# A minibinder interface on a C39 peptidase domain protein

The target is a cysteine peptidase family C39 domain-containing protein from Bacteroidota, possibly represented here by a single domain.

Target sequence: MKKTFPFYKQPDSKDCGPTCLRIVAKHYGKLITLQKIREVSETTREGSNLLKLSDAAEAIGFKTIGVKLEFNKLKEAPLPLIVHWNKNHFAVVYKIKKNEVFISDPAYGLIKYSITDFINHWIGNNADENTKEGVALLLETTPKFKEQNWEETDKTSVKFLFSYFFKHKSLIIQL

Starting minibinder, 63 residues: DLEELRRLARAGDYDEAAFLGWRLFKRYVKEGRIEEAREVIRILREALGDDPVSFYEELMEAQ

A model of the two together, with the target as the first chain:
Amino acid sequence: MKKTFPFYKQPDSKDCGPTCLRIVAKHYGKLITLQKIREVSETTREGSNLLKLSDAAEAIGFKTIGVKLEFNKLKEAPLPLIVHWNKNHFAVVYKIKKNEVFISDPAYGLIKYSITDFINHWIGNNADENTKEGVALLLETTPKFKEQNWEETDKTSVKFLFSYFFKHKSLIIQL
Amino acid sequence: DLEELRRLARAGDYDEAAFLGWRLFKRYVKEGRIEEAREVIRILREALGDDPVSFYEELMEAQ
Repeated sequence: MKKTFPFYKQPDSKDCGPTCLRIVAKHYGKLITLQKIREVSETTREGSNLLKLSDAAEAIGFKTIGVKLEFNKLKEAPLPLIVHWNKNHFAVVYKIKKNEVFISDPAYGLIKYSITDFINHWIGNNADENTKEGVALLLETTPKFKEQNWEETDKTSVKFLFSYFFKHKSLIIQL
Repeated sequence: DLEELRRLARAGDYDEAAFLGWRLFKRYVKEGRIEEAREVIRILREALGDDPVSFYEELMEAQ
């Protein structure tokens, strides 16, 4: 059965970083609310600060390192990872193919980009002849992340929602 | 601490030095301990070269 990569919509433009962390955590099987991330990390809603994002990620049990690197090096990095995006946003990269980069963007959803379009968003418009590197946060799970009492993905909730939809979709359309 | 970072760098444990260096750098910048943040940069430059560390200098000036 095919799985899609996680997506969460940021409630506010200031929440892109914490929402990226929710997306990555769900990929690793942990459900963490945005409120919980804010409480544990003492992260404010303000800005797209890489250092604050790294601190928030470490507070929920990731090991991180911020890097500035060329796309060829990014292709070798462990996925998923978080990239700085359009100078003032963050997005999750979860797959890189020969000609496409796959993003879970807290603002817009799951999007595929050509390599050229990805680089324009990642490095900034017209990396003025001297900017060939983009910013990323690399993440690795730790025992702290795996052992924390985060809410697991609830398989029972999925079955319950399916049953609920059947009850409420009992409307019979004639003709 | 810085002494642990120096040990890792001298022992050639470059991956661990990079991770610890990142964590110490963030803490020192947040706490306004600029000279200690510069020492992290110096240790990492010696162990890892100039390219990885130029980013840390950018981050310090942007704060």

The site spans a target helix, bearing Leu50, Leu51, Ser54, Asp55 and Glu58, and neighbouring target strands that include Lys63 through Lys68 and Val135. The binder meets it with its second and fourth helices.

All structures and outcomes here are computational predictions, not measurements. Each variant is made from and compared with the parent, the best design up to that point.

## The aromatic contacts and flanking charges

Trp22→Asn/Lys26→Arg/Tyr56→Phe alters both contacting helices. Binder Trp22 lies against target Leu50, Leu51, Ile65 and Gly66 and hydrogen-bonds to target Ser54. Binder Lys26 forms salt bridges with target Asp55 and Glu58, while binder Tyr56 grazes target Ile65. Benchmarked against the parent, the variant ranks far lower for predicted binding and has no reliable pose. Losing the broad indole ring is a plausible cause, although no replacement is isolated.

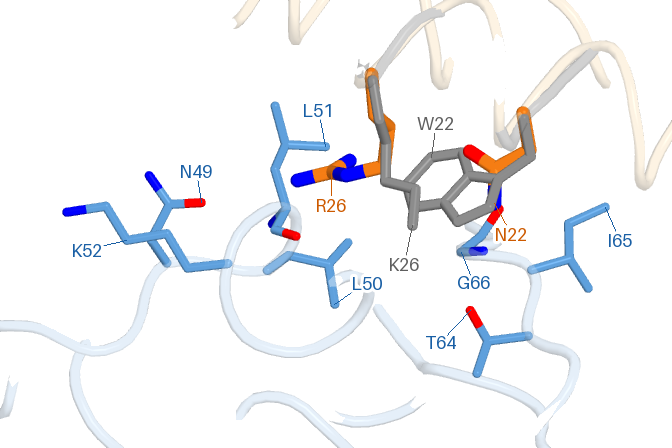
Trp22→Asn/Lys26→Arg is overlaid on the parent pose near target Leu50, Leu51 and Ile65, with old side chains gray, new ones orange and target residues blue. Each close-up shows one of several predicted models, with close polar atoms joined by dashes; the description keeps to bonds found in a majority of the models.

In Glu16→Arg/Glu58→Gln, the original binder glutamates pair with target Lys63 and Lys68, respectively. Predicted affinity is similar to the parent's. Binder Arg16 finds no lasting partner, while binder Gln58 hydrogen-bonds to target Lys68. Neither salt bridge appears essential, perhaps because water competes for these charges.

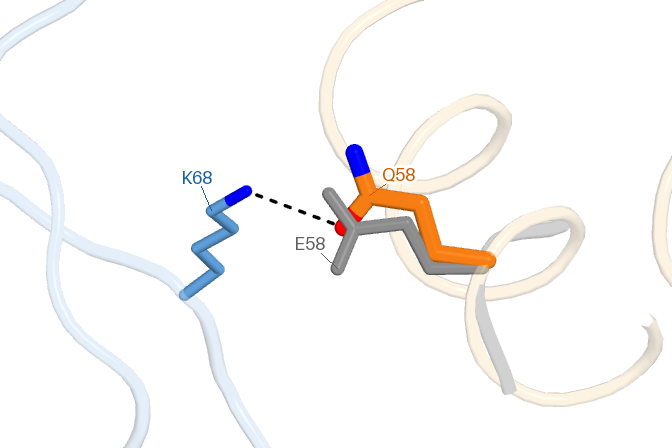
Glu58→Gln appears beside target Lys68, with the parent overlaid on the new pose.

Lys26→Thr/Phe55→Glu replaces the binder lysine facing target Asp55 and Glu58, and the ring covering target Leu50, Gly66, Val67, Lys68 and Val135. Judged against the parent, the pair greatly diminishes predicted binding. The binder cannot be placed confidently, plausibly because it loses salt bridges while bringing a charge onto a largely nonpolar patch.

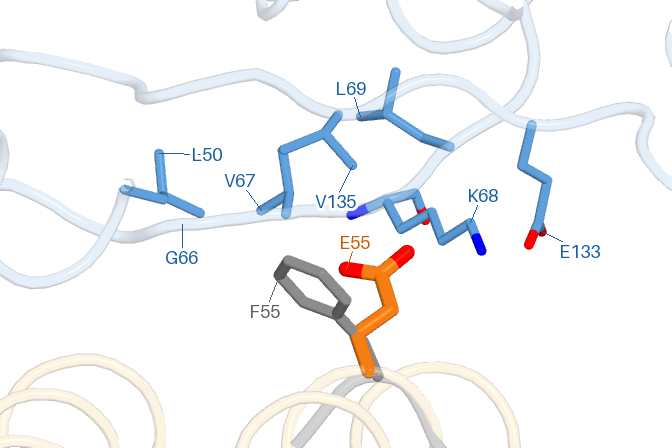
Phe55→Glu is overlaid on the parent pose near target Leu50, Val67 and Val135.

Glu16→Asn/Phe19→Leu changes the binder's charge partner for target Lys63 and the ring resting on target Lys63, Thr64 and Ile65. The variant ranks about level with the parent for predicted binding. Binder Asn16 makes no persistent contact, and binder Leu19 meets target Lys63 and Phe162. A smaller hydrophobic side chain apparently suffices at position 19.

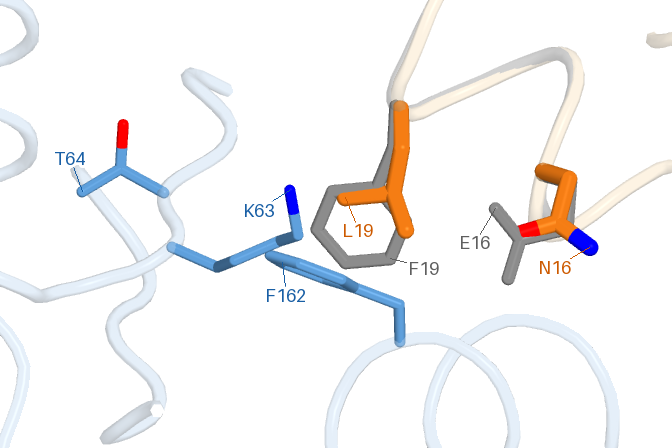
Glu16→Asn/Phe19→Leu appears with target Lys63, Thr64 and Phe162, with the parent overlaid on the new pose.

Phe19→Tyr/Lys26→Leu adds a hydroxyl to the binder ring beside target Ile65 and removes the charge facing target Asp55 and Glu58. Predicted affinity is far lower than the parent's, and no dependable pose emerges. Leucine cannot pair with those acids, which may explain the loss, though the tyrosine could contribute.

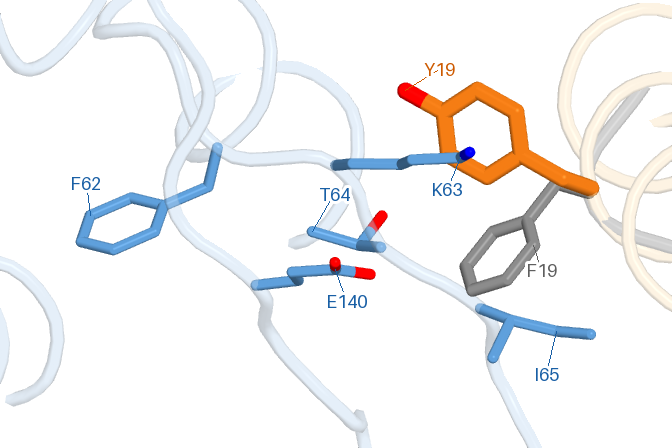
Phe19→Tyr is overlaid on the parent pose near target Lys63, Thr64 and Ile65.

In Phe55→Gln/Leu59→Thr, the original binder residues cover the patch around target Val67 and brush target Leu51, respectively. Judged against the parent, the replacements sharply weaken predicted binding. The pose is uncertain, but polar groups probably suit these hydrophobic surfaces poorly, since burial costs them hydrogen bonds to water.

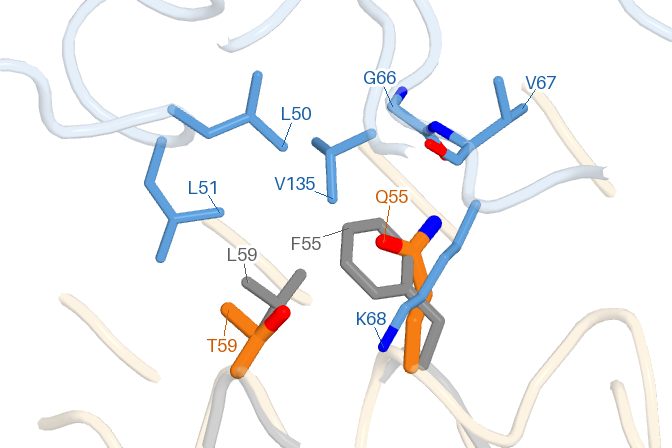
Phe55→Gln/Leu59→Thr is overlaid on the parent pose near target Leu50, Leu51 and Val67.

Phe19→Tyr/Lys26→Tyr places tyrosines where the binder contacts target Lys63 through Ile65 and the acids of the target helix. Benchmarked against the parent, it ranks far lower for predicted binding, with no reliable placement. Lost positive charge is again a likely factor, although Phe19→Tyr is not separated from it.

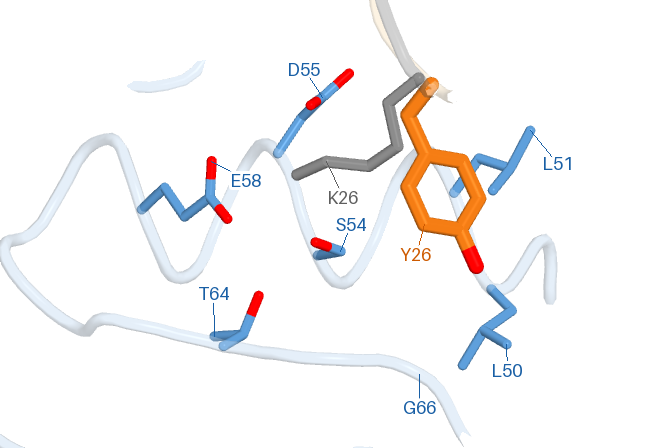
Lys26→Tyr is overlaid on the parent pose near target Ser54, Asp55 and Glu58.

Trp22→Ile/Gln63→His replaces the binder indole spanning the target's helix and strand, and the terminal residue touching target Leu51. Expected affinity falls far below the parent's, and the pose is unresolved. Isoleucine is hydrophobic but smaller and has no side-chain hydrogen-bond donor, suggesting that nonpolar character alone is insufficient here.

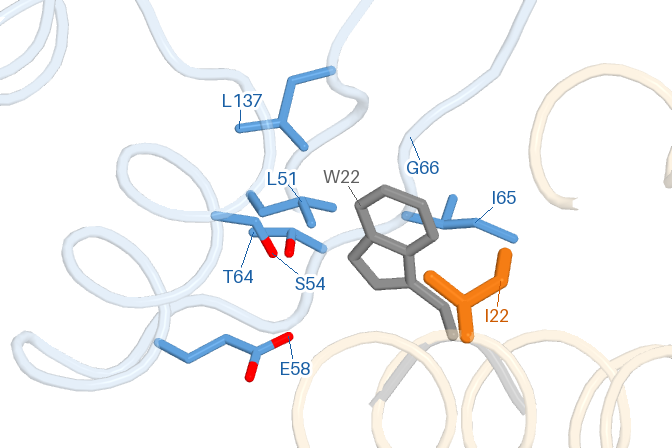
Trp22→Ile is overlaid on the parent pose near target Leu51, Ser54 and Ile65.

In Lys26→Asp/Glu58→Thr, the binder's original lysine pairs with target Asp55 and Glu58, and its glutamate with target Lys68. Judged against the parent, the combination confers much poorer predicted binding. No confident complex results. Repulsion between binder Asp26 and the target acids is the likelier cause, given the earlier tolerance of a neutral residue at binder position 58.

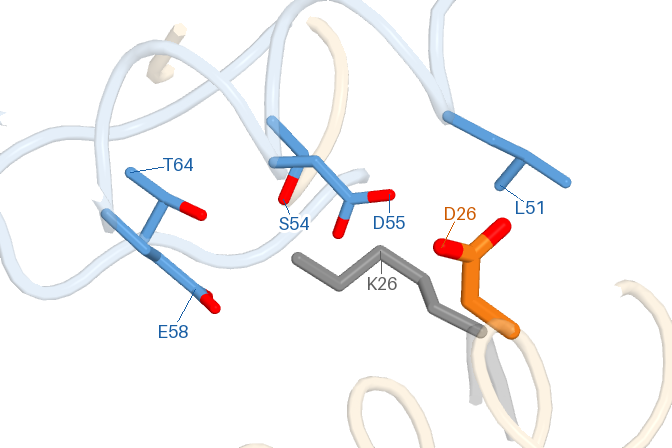
Lys26→Asp is overlaid on the parent pose near target Asp55 and Glu58.

## The strand surface and its margins

Glu16→Tyr/Phe55→Thr/Tyr56→Val changes binder residues that respectively pair with target Lys63, cover target Val67 and Val135, and graze target Ile65. The variant ranks far below the parent for predicted binding, and its placement is unreliable. Small, polar threonine may cover the hydrophobic patch poorly, though the other replacements could share responsibility.

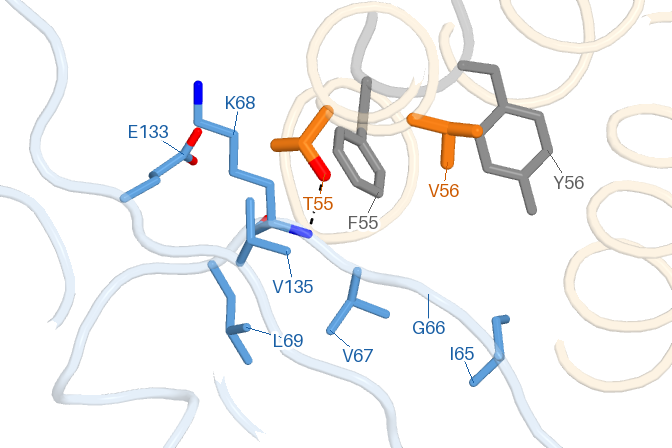
Phe55→Thr/Tyr56→Val appears with target Ile65, Val67 and Val135.

Pro52→Ala/Ser54→Arg/Phe55→Leu replaces two binder residues without lasting target contacts, along with the ring over target Val67 and Val135. Predicted affinity is higher, and this variant becomes the parent. Binder Arg54 forms a salt bridge with Glu133 in a target loop, binder Leu55 retains contact with target Leu50, Gly66, Val67 and Val135, and binder Ala52 has no steady partner. The gain plausibly combines a new charge pair with preserved hydrophobic packing.

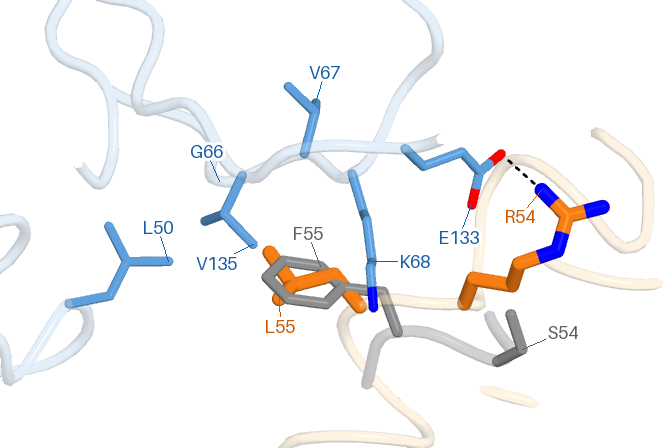
Ser54→Arg/Phe55→Leu appears with target Leu50, Val67, Glu133 and Val135.

Lys30→Asn/Arg54→Tyr changes a binder lysine that skims target Asp55 and the arginine paired with target Glu133. Judged against the new parent, it diminishes predicted binding. Binder Asn30 hydrogen-bonds to target Asp55, and binder Tyr54 leans on target Lys68. These contacts apparently fail to compensate for the lost salt bridge.

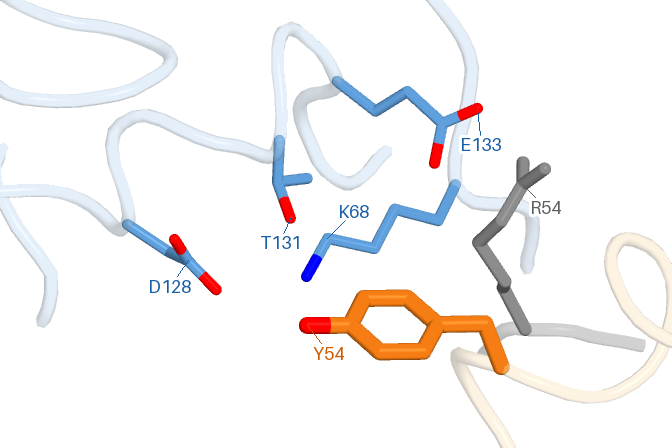
Arg54→Tyr appears with target Lys68 and Glu133.

## The helix–strand junction and its charged rim

In Trp22→Glu/Glu58→Met/Leu59→Ile, the original binder residues span target Leu50 and Ile65, pair with target Lys68 and brush target Leu51, respectively. Benchmarked against the parent, the variant ranks far lower for predicted binding and lacks a dependable pose. A carboxylate in the indole's largely nonpolar seat is probably the main liability.

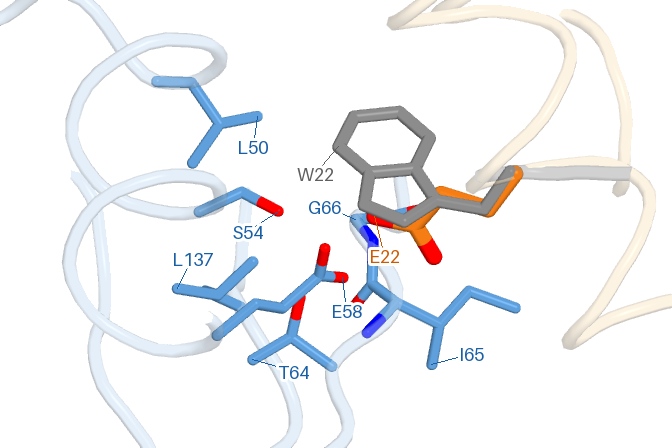
Trp22→Glu is overlaid on the parent pose near target Leu50, Ile65 and Leu137.

Glu16→Gln/Trp22→Leu replaces a binder glutamate with no stable contact in this parent, and the indole hydrogen-bonded to target Ser54. Predicted affinity is far lower, with no reliable pose. Leucine, like isoleucine, seems unable to supply tryptophan's reach and hydrogen bonding.

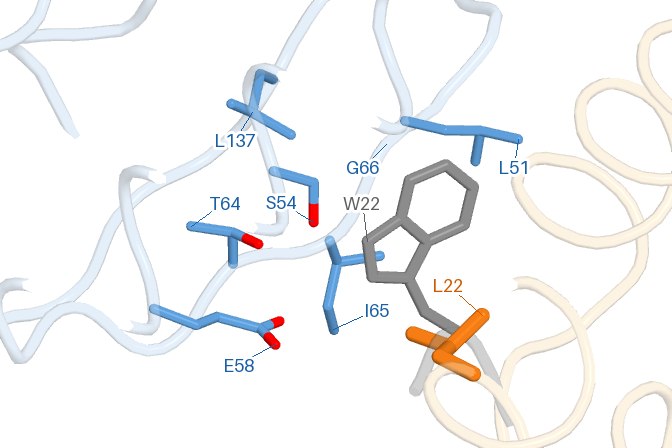
Trp22→Leu appears with target Leu51, Ser54 and Ile65.

Asp15→Arg/Asp51→Glu changes two binder aspartates, the first without a steady partner and the second grazing target Lys68. Judged against the parent, the pair improves predicted binding and is carried forward. Binder Arg15 forms a salt bridge with target Glu140, while binder Glu51 still only grazes target Lys68. The new bridge probably outweighs the arginine's proximity to positively charged target Lys63, though neither replacement is tested alone.

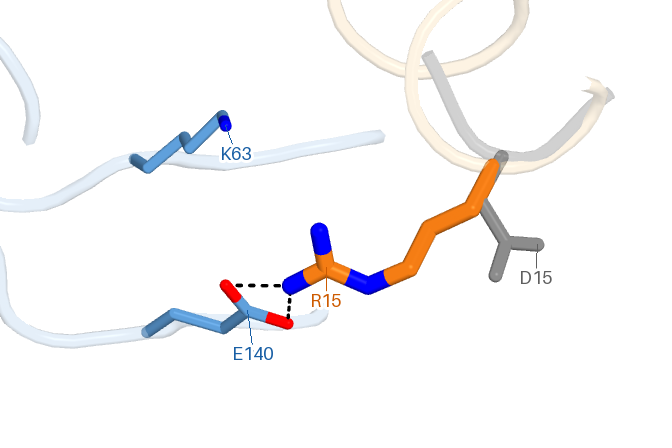
Asp15→Arg appears with target Lys63 and Glu140.

Phe19→Gln/Trp22→Met/Lys26→Asn alters one face of the binder's second helix. The original residues contact the target strands (now including Glu140), the helix–strand junction and the target helix's acids, respectively. The variant ranks far below the parent for predicted binding. Its pose is unresolved, consistent with losing aromatic packing and charge pairing together.

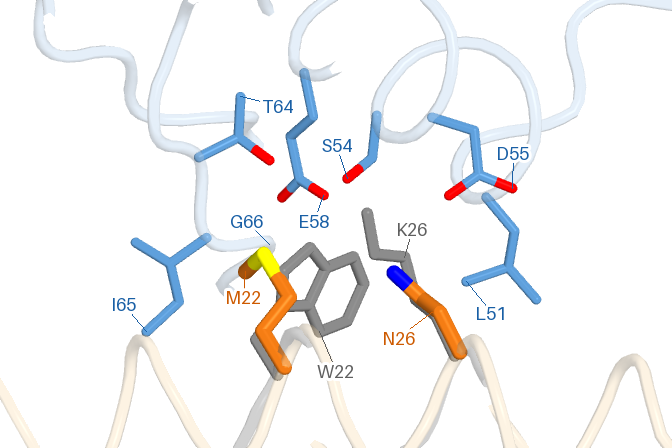
Trp22→Met/Lys26→Asn is overlaid on the parent pose near target Ser54, Asp55, Glu58 and Ile65.

In Lys26→Arg/Glu58→Asp, the binder's original lysine hydrogen-bonds to target Ser54 and pairs with target Asp55 and Glu58, while its glutamate pairs with target Lys68. Predicted affinity is higher, and this variant becomes the parent. Both new residues keep the salt bridges. Binder Arg26 lacks the hydrogen bond to target Ser54, but binder Trp22 gains packing and a hydrogen bond with target Thr64. A better seated indole may explain the gain, which cannot be assigned to either replacement alone.

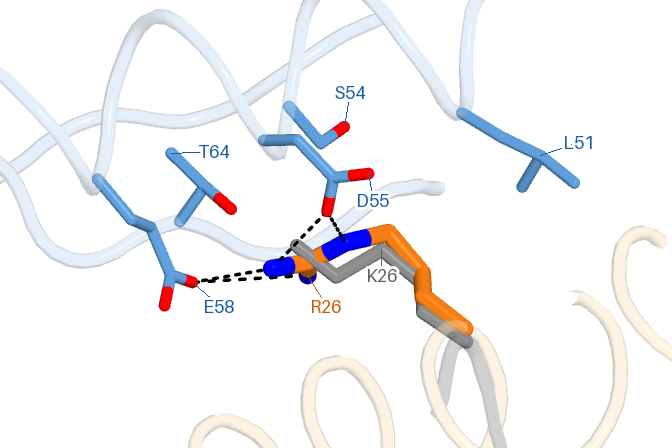
Lys26→Arg appears with target Ser54, Asp55, Glu58 and Thr64.

Lys30→Arg/Tyr56→Gln replaces a binder lysine now lacking a steady contact and a tyrosine that skims target Gly66. Judged against the parent, it leaves predicted binding about unchanged and is not retained. Binder Arg30 forms a salt bridge with target Asp55, while binder Gln56 has no lasting contact. The bridge may add little because binder Arg26 already engages that acid.

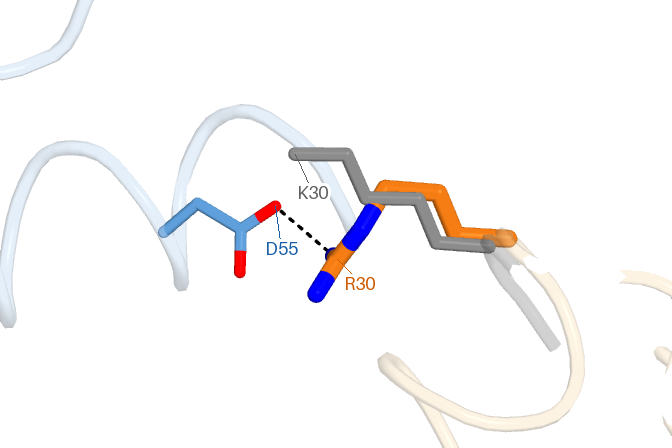
Lys30→Arg appears beside target Asp55.

## The complete interface

The best design carries Asp15→Arg/Lys26→Arg/Asp51→Glu/Pro52→Ala/Ser54→Arg/Phe55→Leu/Glu58→Asp. It ranks far above the starting design for predicted binding, and its interface is modelled with confidence.

Final sequence: DLEELRRLARAGDYREAAFLGWRLFRRYVKEGRIEEAREVIRILREALGDEAVRLYEDLMEAQ

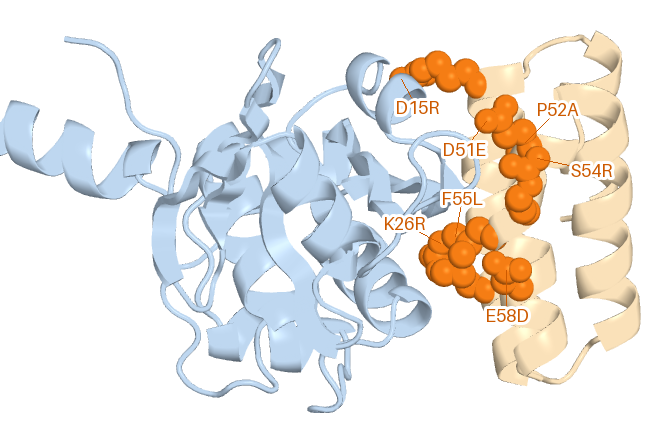
The final complex shows the target in pale blue and the binder in pale orange, with side chains that differ from the start as orange spheres.

The predictions favor an interface built on binder positions 22, 26 and 55. Position 22 suits tryptophan, which spans the target's helix and strand and hydrogen-bonds to target Ser54 and Thr64. Position 26 suits a long, positive side chain facing target Asp55 and Glu58. Position 55 suits leucine or phenylalanine over target Leu50, Val67 and Val135. Beside this core, binder position 19 accepts phenylalanine or leucine.

At the rim, the predictions favor arginines at binder positions 15 and 54, reaching target Glu140 and Glu133, whereas the salt bridges from binder positions 16 and 58 appear dispensable. They disfavor smaller residues at binder position 22, neutral or acidic residues at 26, and polar or charged residues at 55. Because every variant combines replacements, these preferences are inferences, best supported where the same pattern recurs.